# Nanobody mutants against a Lachnospiraceae histidinol-phosphatase

The target is histidinol-phosphatase from Lachnospiraceae.

Target sequence: MLANYHTHTIRCKHAAGSEREYIEAAIKKGYKILGFSDHVPQPYPEGFVSGIRMDMSELEDYTSTLVSLREEYKDKIQILIGYEVEYSHRFFDRLMDELRKFPLDYMILGQHFAPNEVDGFYVGAPTNDEDKLKAYVDLAIEGMETGLFTYLCHPDLMNYTGDEEKYLKHMRRIVEASIELDFPLELNVYGFIDGRHYPSDRFFKMASEMGAKFVIGCDAHDPRVLINPEDVPEFNEFLKRNKIEYGDNIVDIIRP

Starting nanobody (VHH), numbered sequentially rather than by an antibody scheme: EVQLVESGGGVVQPGGSLRLSCAASGFPIFKYRMSWVRQAPGKGPEWVSWIFVYGGLIFYADSVKGRFTISRDNSKNTLYLQMNSLRPEDTALYYCARDNRDDFMRYIEYSSQGTLVTVSS

Modelled complex:
Amino acid sequence: MLANYHTHTIRCKHAAGSEREYIEAAIKKGYKILGFSDHVPQPYPEGFVSGIRMDMSELEDYTSTLVSLREEYKDKIQILIGYEVEYSHRFFDRLMDELRKFPLDYMILGQHFAPNEVDGFYVGAPTNDEDKLKAYVDLAIEGMETGLFTYLCHPDLMNYTGDEEKYLKHMRRIVEASIELDFPLELNVYGFIDGRHYPSDRFFKMASEMGAKFVIGCDAHDPRVLINPEDVPEFNEFLKRNKIEYGDNIVDIIRP
Amino acid sequence: EVQLVESGGGVVQPGGSLRLSCAASGFPIFKYRMSWVRQAPGKGPEWVSWIFVYGGLIFYADSVKGRFTISRDNSKNTLYLQMNSLRPEDTALYYCARDNRDDFMRYIEYSSQGTLVTVSS
Repeated sequence: MLANYHTHTIRCKHAAGSEREYIEAAIKKGYKILGFSDHVPQPYPEGFVSGIRMDMSELEDYTSTLVSLREEYKDKIQILIGYEVEYSHRFFDRLMDELRKFPLDYMILGQHFAPNEVDGFYVGAPTNDEDKLKAYVDLAIEGMETGLFTYLCHPDLMNYTGDEEKYLKHMRRIVEASIELDFPLELNVYGFIDGRHYPSDRFFKMASEMGAKFVIGCDAHDPRVLINPEDVPEFNEFLKRNKIEYGDNIVDIIRP
Repeated sequence: EVQLVESGGGVVQPGGSLRLSCAASGFPIFKYRMSWVRQAPGKGPEWVSWIFVYGGLIFYADSVKGRFTISRDNSKNTLYLQMNSLRPEDTALYYCARDNRDDFMRYIEYSSQGTLVTVSS
């Protein structure tokens, strides 16, 4: 695999490794493209401090550091400057105004909360509440429809524990939108190696049968998690049983 | 009932070695990310090492790389930490943990009570 677009940095408060360490690891793995996509800072109200993302005040340092490293490594690897972004009605427009002040190559859609981190719930928490499942699906599709994102991160992060028939009913809508918009769905390596509920057979079997397009994302929180799928036999078995093949993993990025 | 019971702590001179064991019951350790965590006096918890479910992936804090080795024996449902070349700064309460499988609310779901490791001359 020649590209990875899902890479965090120490700035998100729960990852390890400097930007340089990620770049060196990617070069050693034979990558041609490495995208940085740390959790985007959000223009949250005063008094709300996120424990999982950098502050808005770090945007200039984040982008200038990566611009400098991109120049240093330009003969060895293509470096893309981006974010993993939550879509929300409340914050998205102001967020885009701030992000456009700095170098920005791409965004990937990482919908972890509904309707947002301040007012909402974490979608990865187990729930049998169909209204929460529908809220996640509605919001994810809305983010996809903006036309500003390159792909959907861990689409099956939604941890619905109720009836599988209801799960598939709502999650099919994400796959339908993906196909209509030519919008890749991420197979998340970090979730897999960590034994999480995603990527799941129930989602990816359906998505593959419907003809969705896929991308592999490392979701690297440590330089050592920049791995090739062939280095993880269990992940290759997951791909094979769901009839998913991967090539070079190079996707067309959307410049927001 | 989920239980984690650790053993193997003690007093050791700098440069010495200890092996910690953590026997798990109520769940199979091979299905979870498992970790060793330490807490020095007056400090917060520090993740020392962890082992992922798949891919044979193992990580260490920079402060212990090359000196400590995490392993597990799935048939005995037991996690191990081999600690070599011990230093005074390794003095802490060591406990094993089953971490939650969540990036954003990273916390310990279950842990042992801990075993004290004291490294002093």

All structures and binding outcomes described here are computed predictions, not measurements.

## p.Arg33Tyr

The p.Arg33Tyr change is predicted to hurt binding. In the starting design, binder Arg33 forms a salt bridge with target Asp194 and a hydrogen bond with target Tyr190, despite lying near the like-charged target Arg196. The mutant cannot be placed reliably on the target, so loss of the salt bridge is only a plausible cause. The starting design is retained.

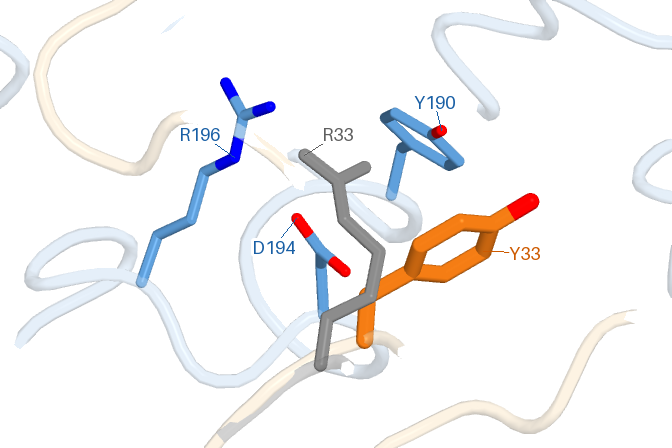
p.Arg33Tyr, with the old side chain in gray, the new one in orange and target Tyr190, Asp194 and Arg196 in blue. Dashes in these pictures mark polar contacts in a single prediction; the text follows the consensus of the predictions, so the two can differ.

## p.Tyr54Arg

Computed against the starting design, p.Tyr54Arg is flat for binding. Binder Tyr54 lies against target Phe192, Ile193 and Glu234. Arginine packs only against Phe192, but hydrogen-bonds to that residue's backbone and preserves the main-chain bond to Ile193. Binder Tyr60 also gains a backbone hydrogen bond to target Arg224. The new bonds may offset the lost packing, and the mutation is not adopted.

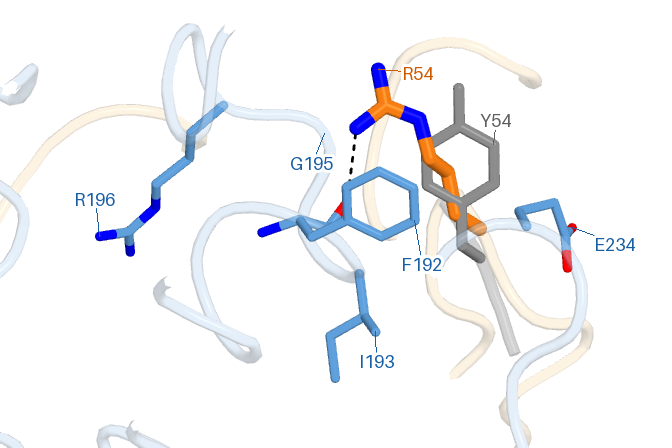
p.Tyr54Arg with target Phe192, Ile193, Gly195, Arg196 and Glu234.

## p.Phe52Leu

The verdict on p.Phe52Leu is greatly improved predicted binding. Both side chains rest against target Tyr190, Ile193 and Asp194, and the contacts change elsewhere. Binder Leu57 and the Ile58 backbone now engage target Arg224, and binder Met105 reaches target Tyr122, while binder Phe59 and Phe104 lose target Val225 and His14, respectively. The smaller, still hydrophobic leucine may let the surrounding loops settle more favorably. This mutant becomes the best design so far.

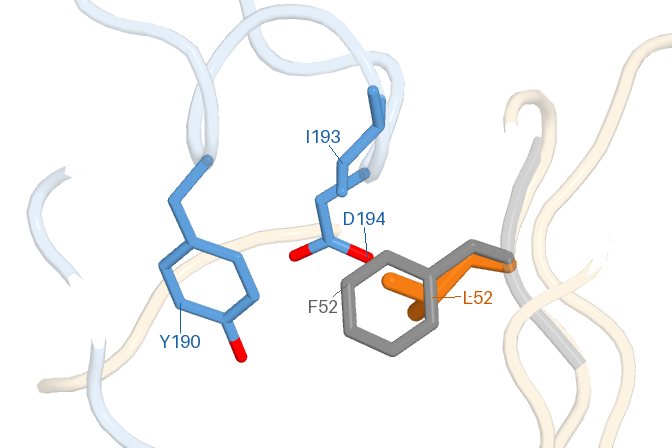
p.Phe52Leu with target Tyr190, Ile193 and Asp194.

## p.Phe59Asp

If p.Phe59Asp is made, the binder is expected to bind the target worse. Binder Phe59 packs against target Asp222. Aspartate gains a salt bridge with target Arg224 but sets its negative charge beside Asp222. Repulsion and lost packing probably outweigh the new ion pair, and Phe59 stays.

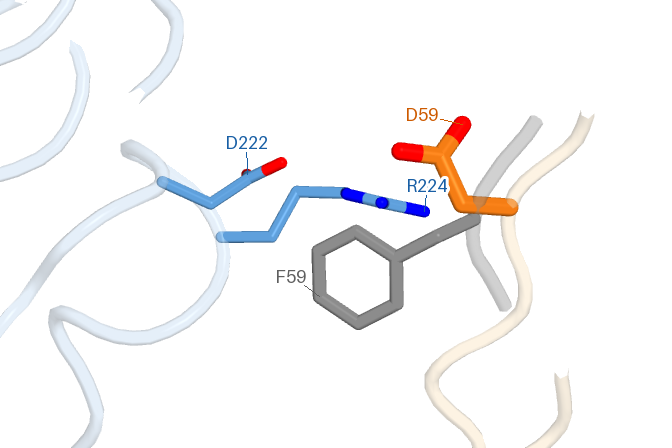
p.Phe59Asp with target Asp222 and Arg224.

## p.Val53Ala/p.Ile58Thr

The pair p.Val53Ala/p.Ile58Thr strengthens modelled binding to the target. Binder Ala53 keeps the main-chain hydrogen bond to target Ile193 but gives up valine's contacts with target Asp194 and Gly195. Binder Thr58 preserves the backbone bond to target Arg224, and binder Phe59 loses contact with target Asp222. A smaller residue at 53 might ease crowding, but the contacts do not explain the gain, and neither mutation is tested alone. Both are carried forward.

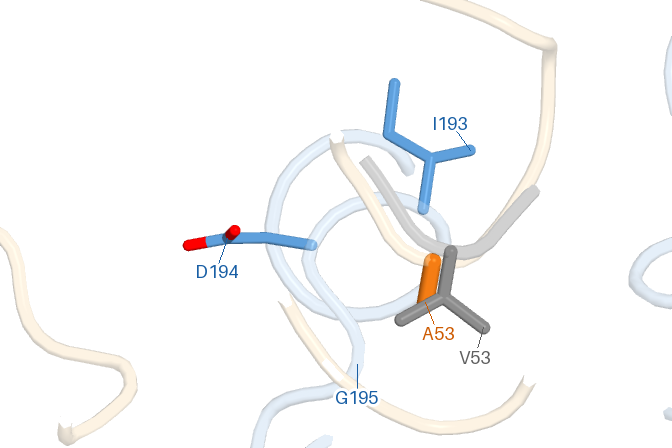
p.Val53Ala with target Ile193, Asp194 and Gly195.

## p.Tyr54Phe

The p.Tyr54Phe change is neutral for predicted binding. Like tyrosine, binder Phe54 lies against target Phe192, Ile193 and Glu234 and bonds to the Ile193 main chain. The tyrosine hydroxyl therefore appears to contribute little. The best design so far keeps Tyr54.

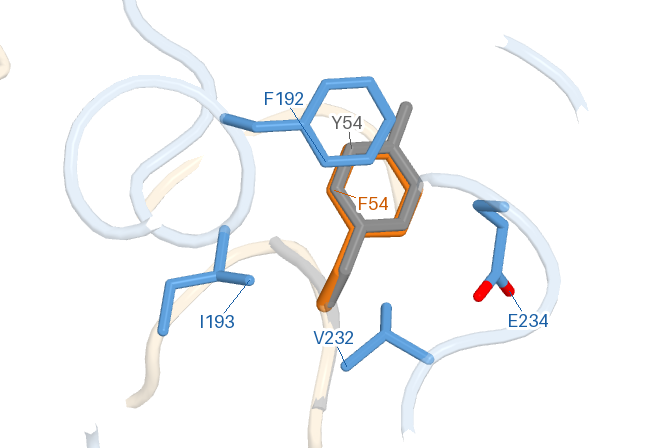
p.Tyr54Phe with target Phe192, Ile193, Val232 and Glu234.

## p.Tyr54Trp

Computed against the best design so far, p.Tyr54Trp is negative for binding. Binder Trp54 has the same partners as tyrosine, while binder Phe59 and Phe104 pick up target Asp222 and His39, respectively. These contacts do not account for the decline. Since phenylalanine and flexible arginine are tolerated, the broad, rigid indole may simply fit less well. The mutation is dropped.

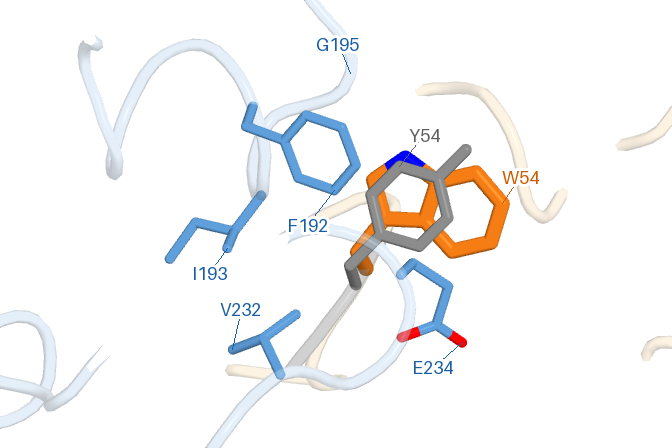
p.Tyr54Trp with target Phe192, Ile193, Gly195, Val232 and Glu234.

## p.Arg33Asn

The verdict on p.Arg33Asn is sharply reduced predicted binding. The salt bridge from binder Arg33 to target Asp194 gives way to a hydrogen bond from the shorter, neutral asparagine. Removing a positive charge near target Arg196 apparently falls well short of repaying that loss. Arg33 is retained.

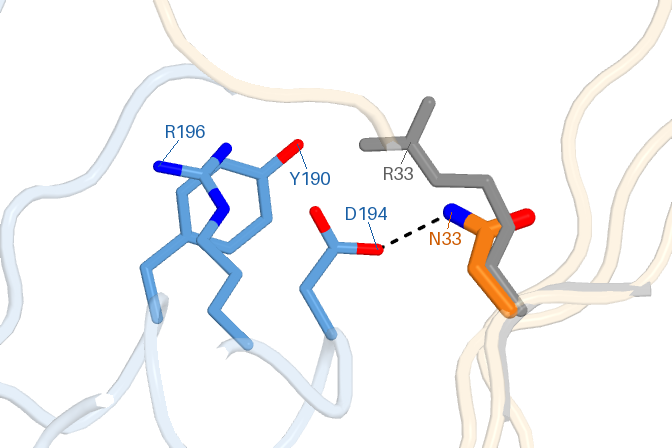
p.Arg33Asn with target Tyr190, Asp194 and Arg196.

## p.Asp102Glu

With p.Asp102Glu, the binder is expected to bind the target about equally well. Either acid at binder position 102 touches target Tyr122 and hydrogen-bonds to it, suggesting room for the extra methylene. Binder Phe59 regains target Asp222 without evident benefit, and Asp102 stays.

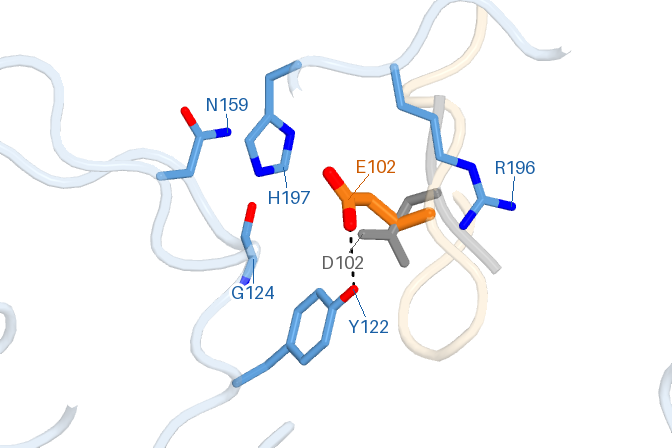
p.Asp102Glu with target Tyr122, Gly124, Asn159, Arg196 and His197.

## p.Asn100Tyr

The mutation p.Asn100Tyr strengthens predicted binding to the target. Binder Asn100 has no consistent partner, whereas tyrosine lies against target Arg196 and hydrogen-bonds to target His197. Its longer reach and polar-tipped ring probably let it engage a loop that asparagine misses. Binder Asp103 exchanges its salt bridge with Arg196 for a hydrogen bond to target His14, and binder Leu52 and Phe59 regain target Tyr190 and Asp222, respectively. This mutant becomes the best design so far.

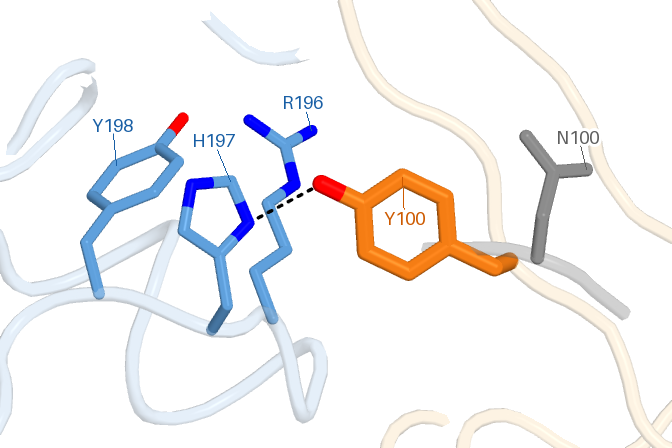
p.Asn100Tyr with target Arg196, His197 and Tyr198.

## p.Arg101Lys

The p.Arg101Lys change is predicted to be neutral for binding. Binder residue 101 makes a backbone hydrogen bond to target Arg196 in both cases, which likely explains why swapping one basic side chain for another matters little. Arg101 is kept.

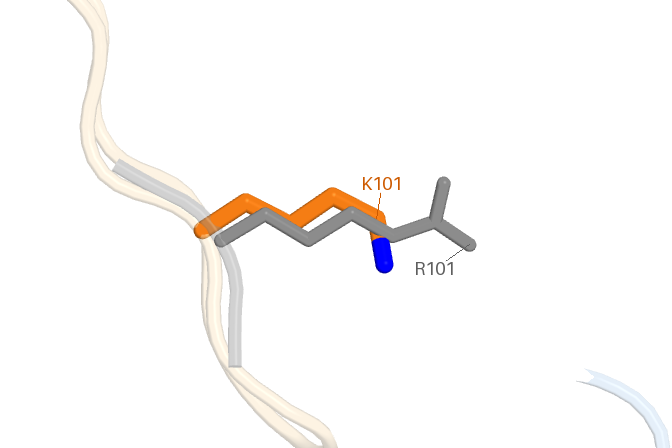
p.Arg101Lys, with no target residue near enough to be drawn.

## p.Leu52Trp/p.Arg101Asp

Against the best design so far, the computed outcome of p.Leu52Trp/p.Arg101Asp is negative for binding. Binder Trp52 still meets target Tyr190 and Ile193 but trades target Asp194 for Val225. Binder Asp101 keeps the backbone bond to target Arg196. Elsewhere, binder Phe59 leaves target Asp222, and binder Asp103 loses its hydrogen bond to target His39. Bulk at 52, charge reversal at 101 or both could be responsible, and neither mutation is kept.

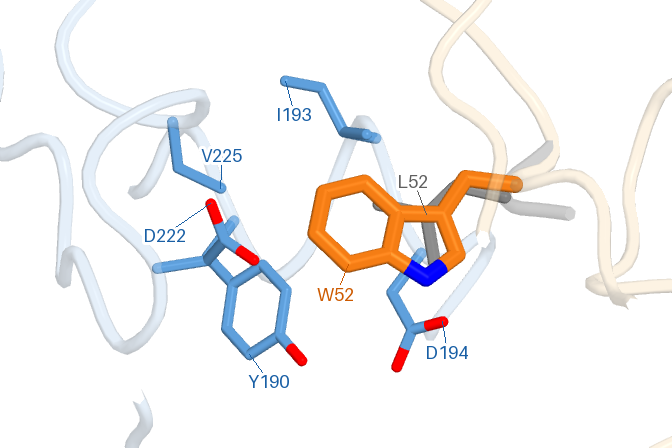
p.Leu52Trp with target Tyr190, Ile193, Asp194, Asp222 and Val225.

## p.Leu52Arg

The verdict on p.Leu52Arg is greatly reduced modelled binding. Binder Arg52 retains leucine's contacts with target Tyr190, Ile193 and Asp194 and adds a salt bridge to Asp194, while binder Tyr100 gains packing against target His197. The contacts alone thus give no reason for the drop. A long, charged side chain may be costly to bury on this partly hydrophobic patch, particularly when binder Arg33 already pairs with Asp194. Leu52 stays.

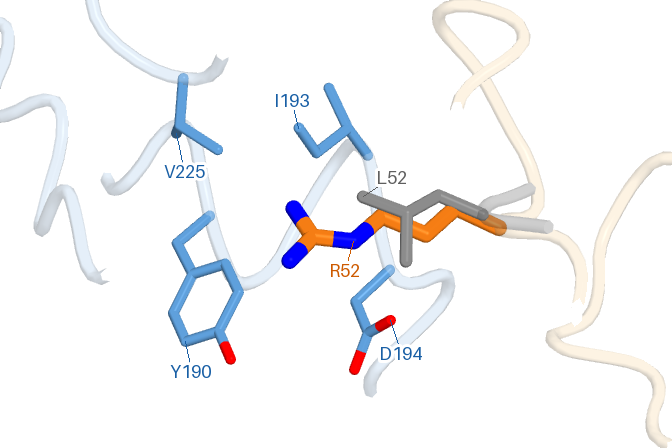
p.Leu52Arg with target Tyr190, Ile193, Asp194 and Val225.

## p.Ala53His

If p.Ala53His is made, the binder is expected to bind far worse. Binder His53 keeps alanine's main-chain bond to target Ile193 and adds packing against target Ile193, Asp194 and Gly195, but binder Leu52 loses target Tyr190. Where the two backbones approach this closely, an imidazole ring may crowd the interface and displace its neighbor. Ala53 is retained.

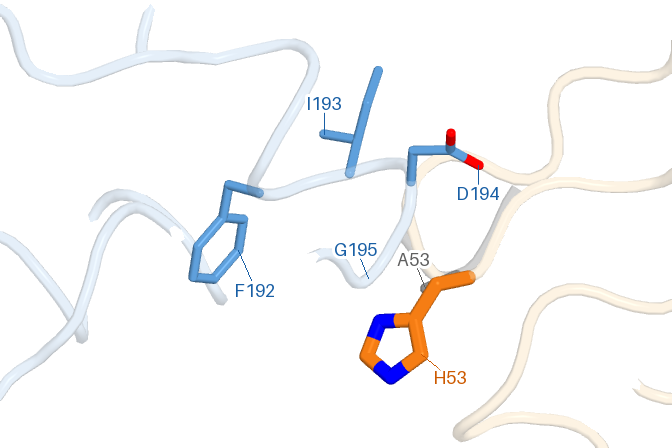
p.Ala53His with target Phe192, Ile193, Asp194 and Gly195.

## p.Arg33Val

The mutation p.Arg33Val weakens predicted binding to the target. Binder Val33 touches target Asp194 but cannot form arginine's salt bridge, and binder Leu52 loses target Tyr190 and Asp194. Binder Arg101 now pairs with Asp194 and hydrogen-bonds to Tyr190, while binder Asp103 recovers its salt bridge to target Arg196. These substitutes may soften the loss without reversing it. The mutation is not adopted.

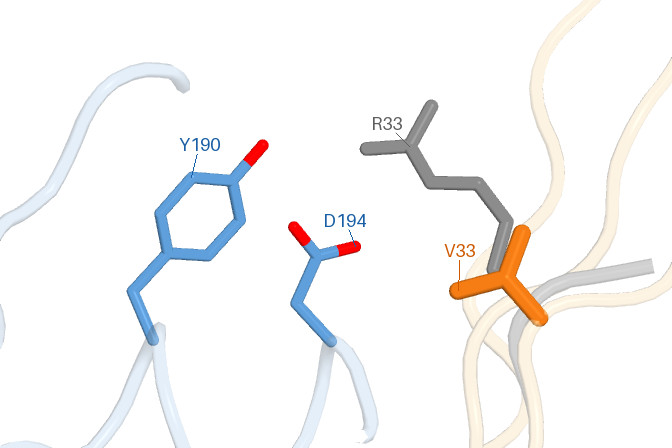
p.Arg33Val with target Tyr190 and Asp194.

## p.Arg33Asn/p.Tyr100Glu

The p.Arg33Asn/p.Tyr100Glu change severely hurts predicted binding. Binder Asn33 offers target Asp194 a hydrogen bond in place of a salt bridge, and binder Glu100 forfeits tyrosine's contacts with target Arg196 and His197 without finding a stable partner. The binder shifts on the target: its Arg101 pairs with Asp194, but its Asp103 loses hydrogen bonds to target His14 and His39, and its Met105 leaves target Ala125. Because p.Arg33Asn alone is already very damaging in an earlier design, the share due to Glu100 is uncertain. Neither mutation is kept.

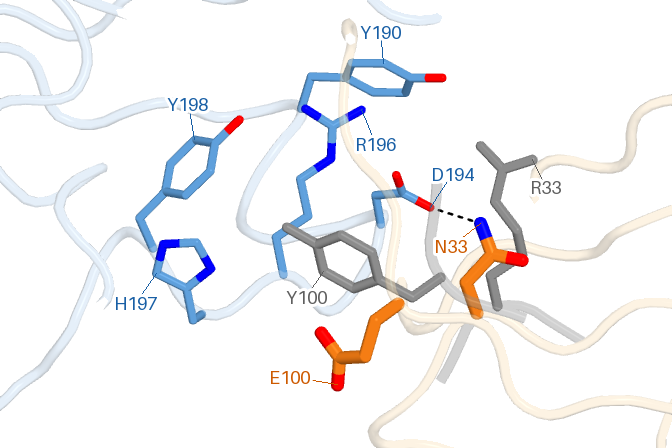
p.Arg33Asn/p.Tyr100Glu with target Tyr190, Asp194, Arg196, His197 and Tyr198.

## p.Phe52Leu/p.Val53Ala/p.Ile58Thr/p.Asn100Tyr in combination

The best design overall carries these four mutations. Its predicted binding is far better than that of the starting design, and its interface is modelled with confidence.

Final sequence: EVQLVESGGGVVQPGGSLRLSCAASGFPIFKYRMSWVRQAPGKGPEWVSWILAYGGLTFYADSVKGRFTISRDNSKNTLYLQMNSLRPEDTALYYCARDYRDDFMRYIEYSSQGTLVTVSS

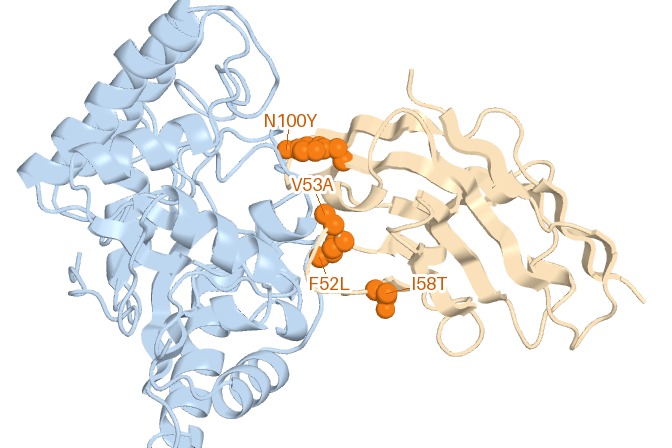
The whole final complex, with the target in pale blue, the binder in pale orange and the side chains that differ from the start as orange spheres.

The predictions favor a binder fitted closely to the target stretch from Tyr190 to His197. At binder position 33 they favor arginine, paired with target Asp194, over tyrosine, asparagine or valine. Position 52 appears to need a moderately sized hydrophobic residue, with leucine far ahead of phenylalanine and arginine. Position 53 seems to need a small side chain beside its main-chain bond to target Ile193, although the benefit of alanine is seen only together with Thr58. At position 100, tyrosine is favored for its reach to target Arg196 and His197.

Other binder positions are more permissive: 54 accepts tyrosine, phenylalanine or arginine, 101 arginine or lysine, and 102 either acid. Binder Asp103 bonds to target His14, His39 and His221, and binder Phe104 and Met105 pack around target Tyr122, but no mutant tests these three positions.

The predictions disfavor tryptophan at binder position 54, bulky residues at 52 or 53, and aspartate at 59 beside target Asp222. A new salt bridge does not by itself improve modelled binding, since both Arg52 and Asp59 on the binder form one and still fare worse than the hydrophobic residues they replace.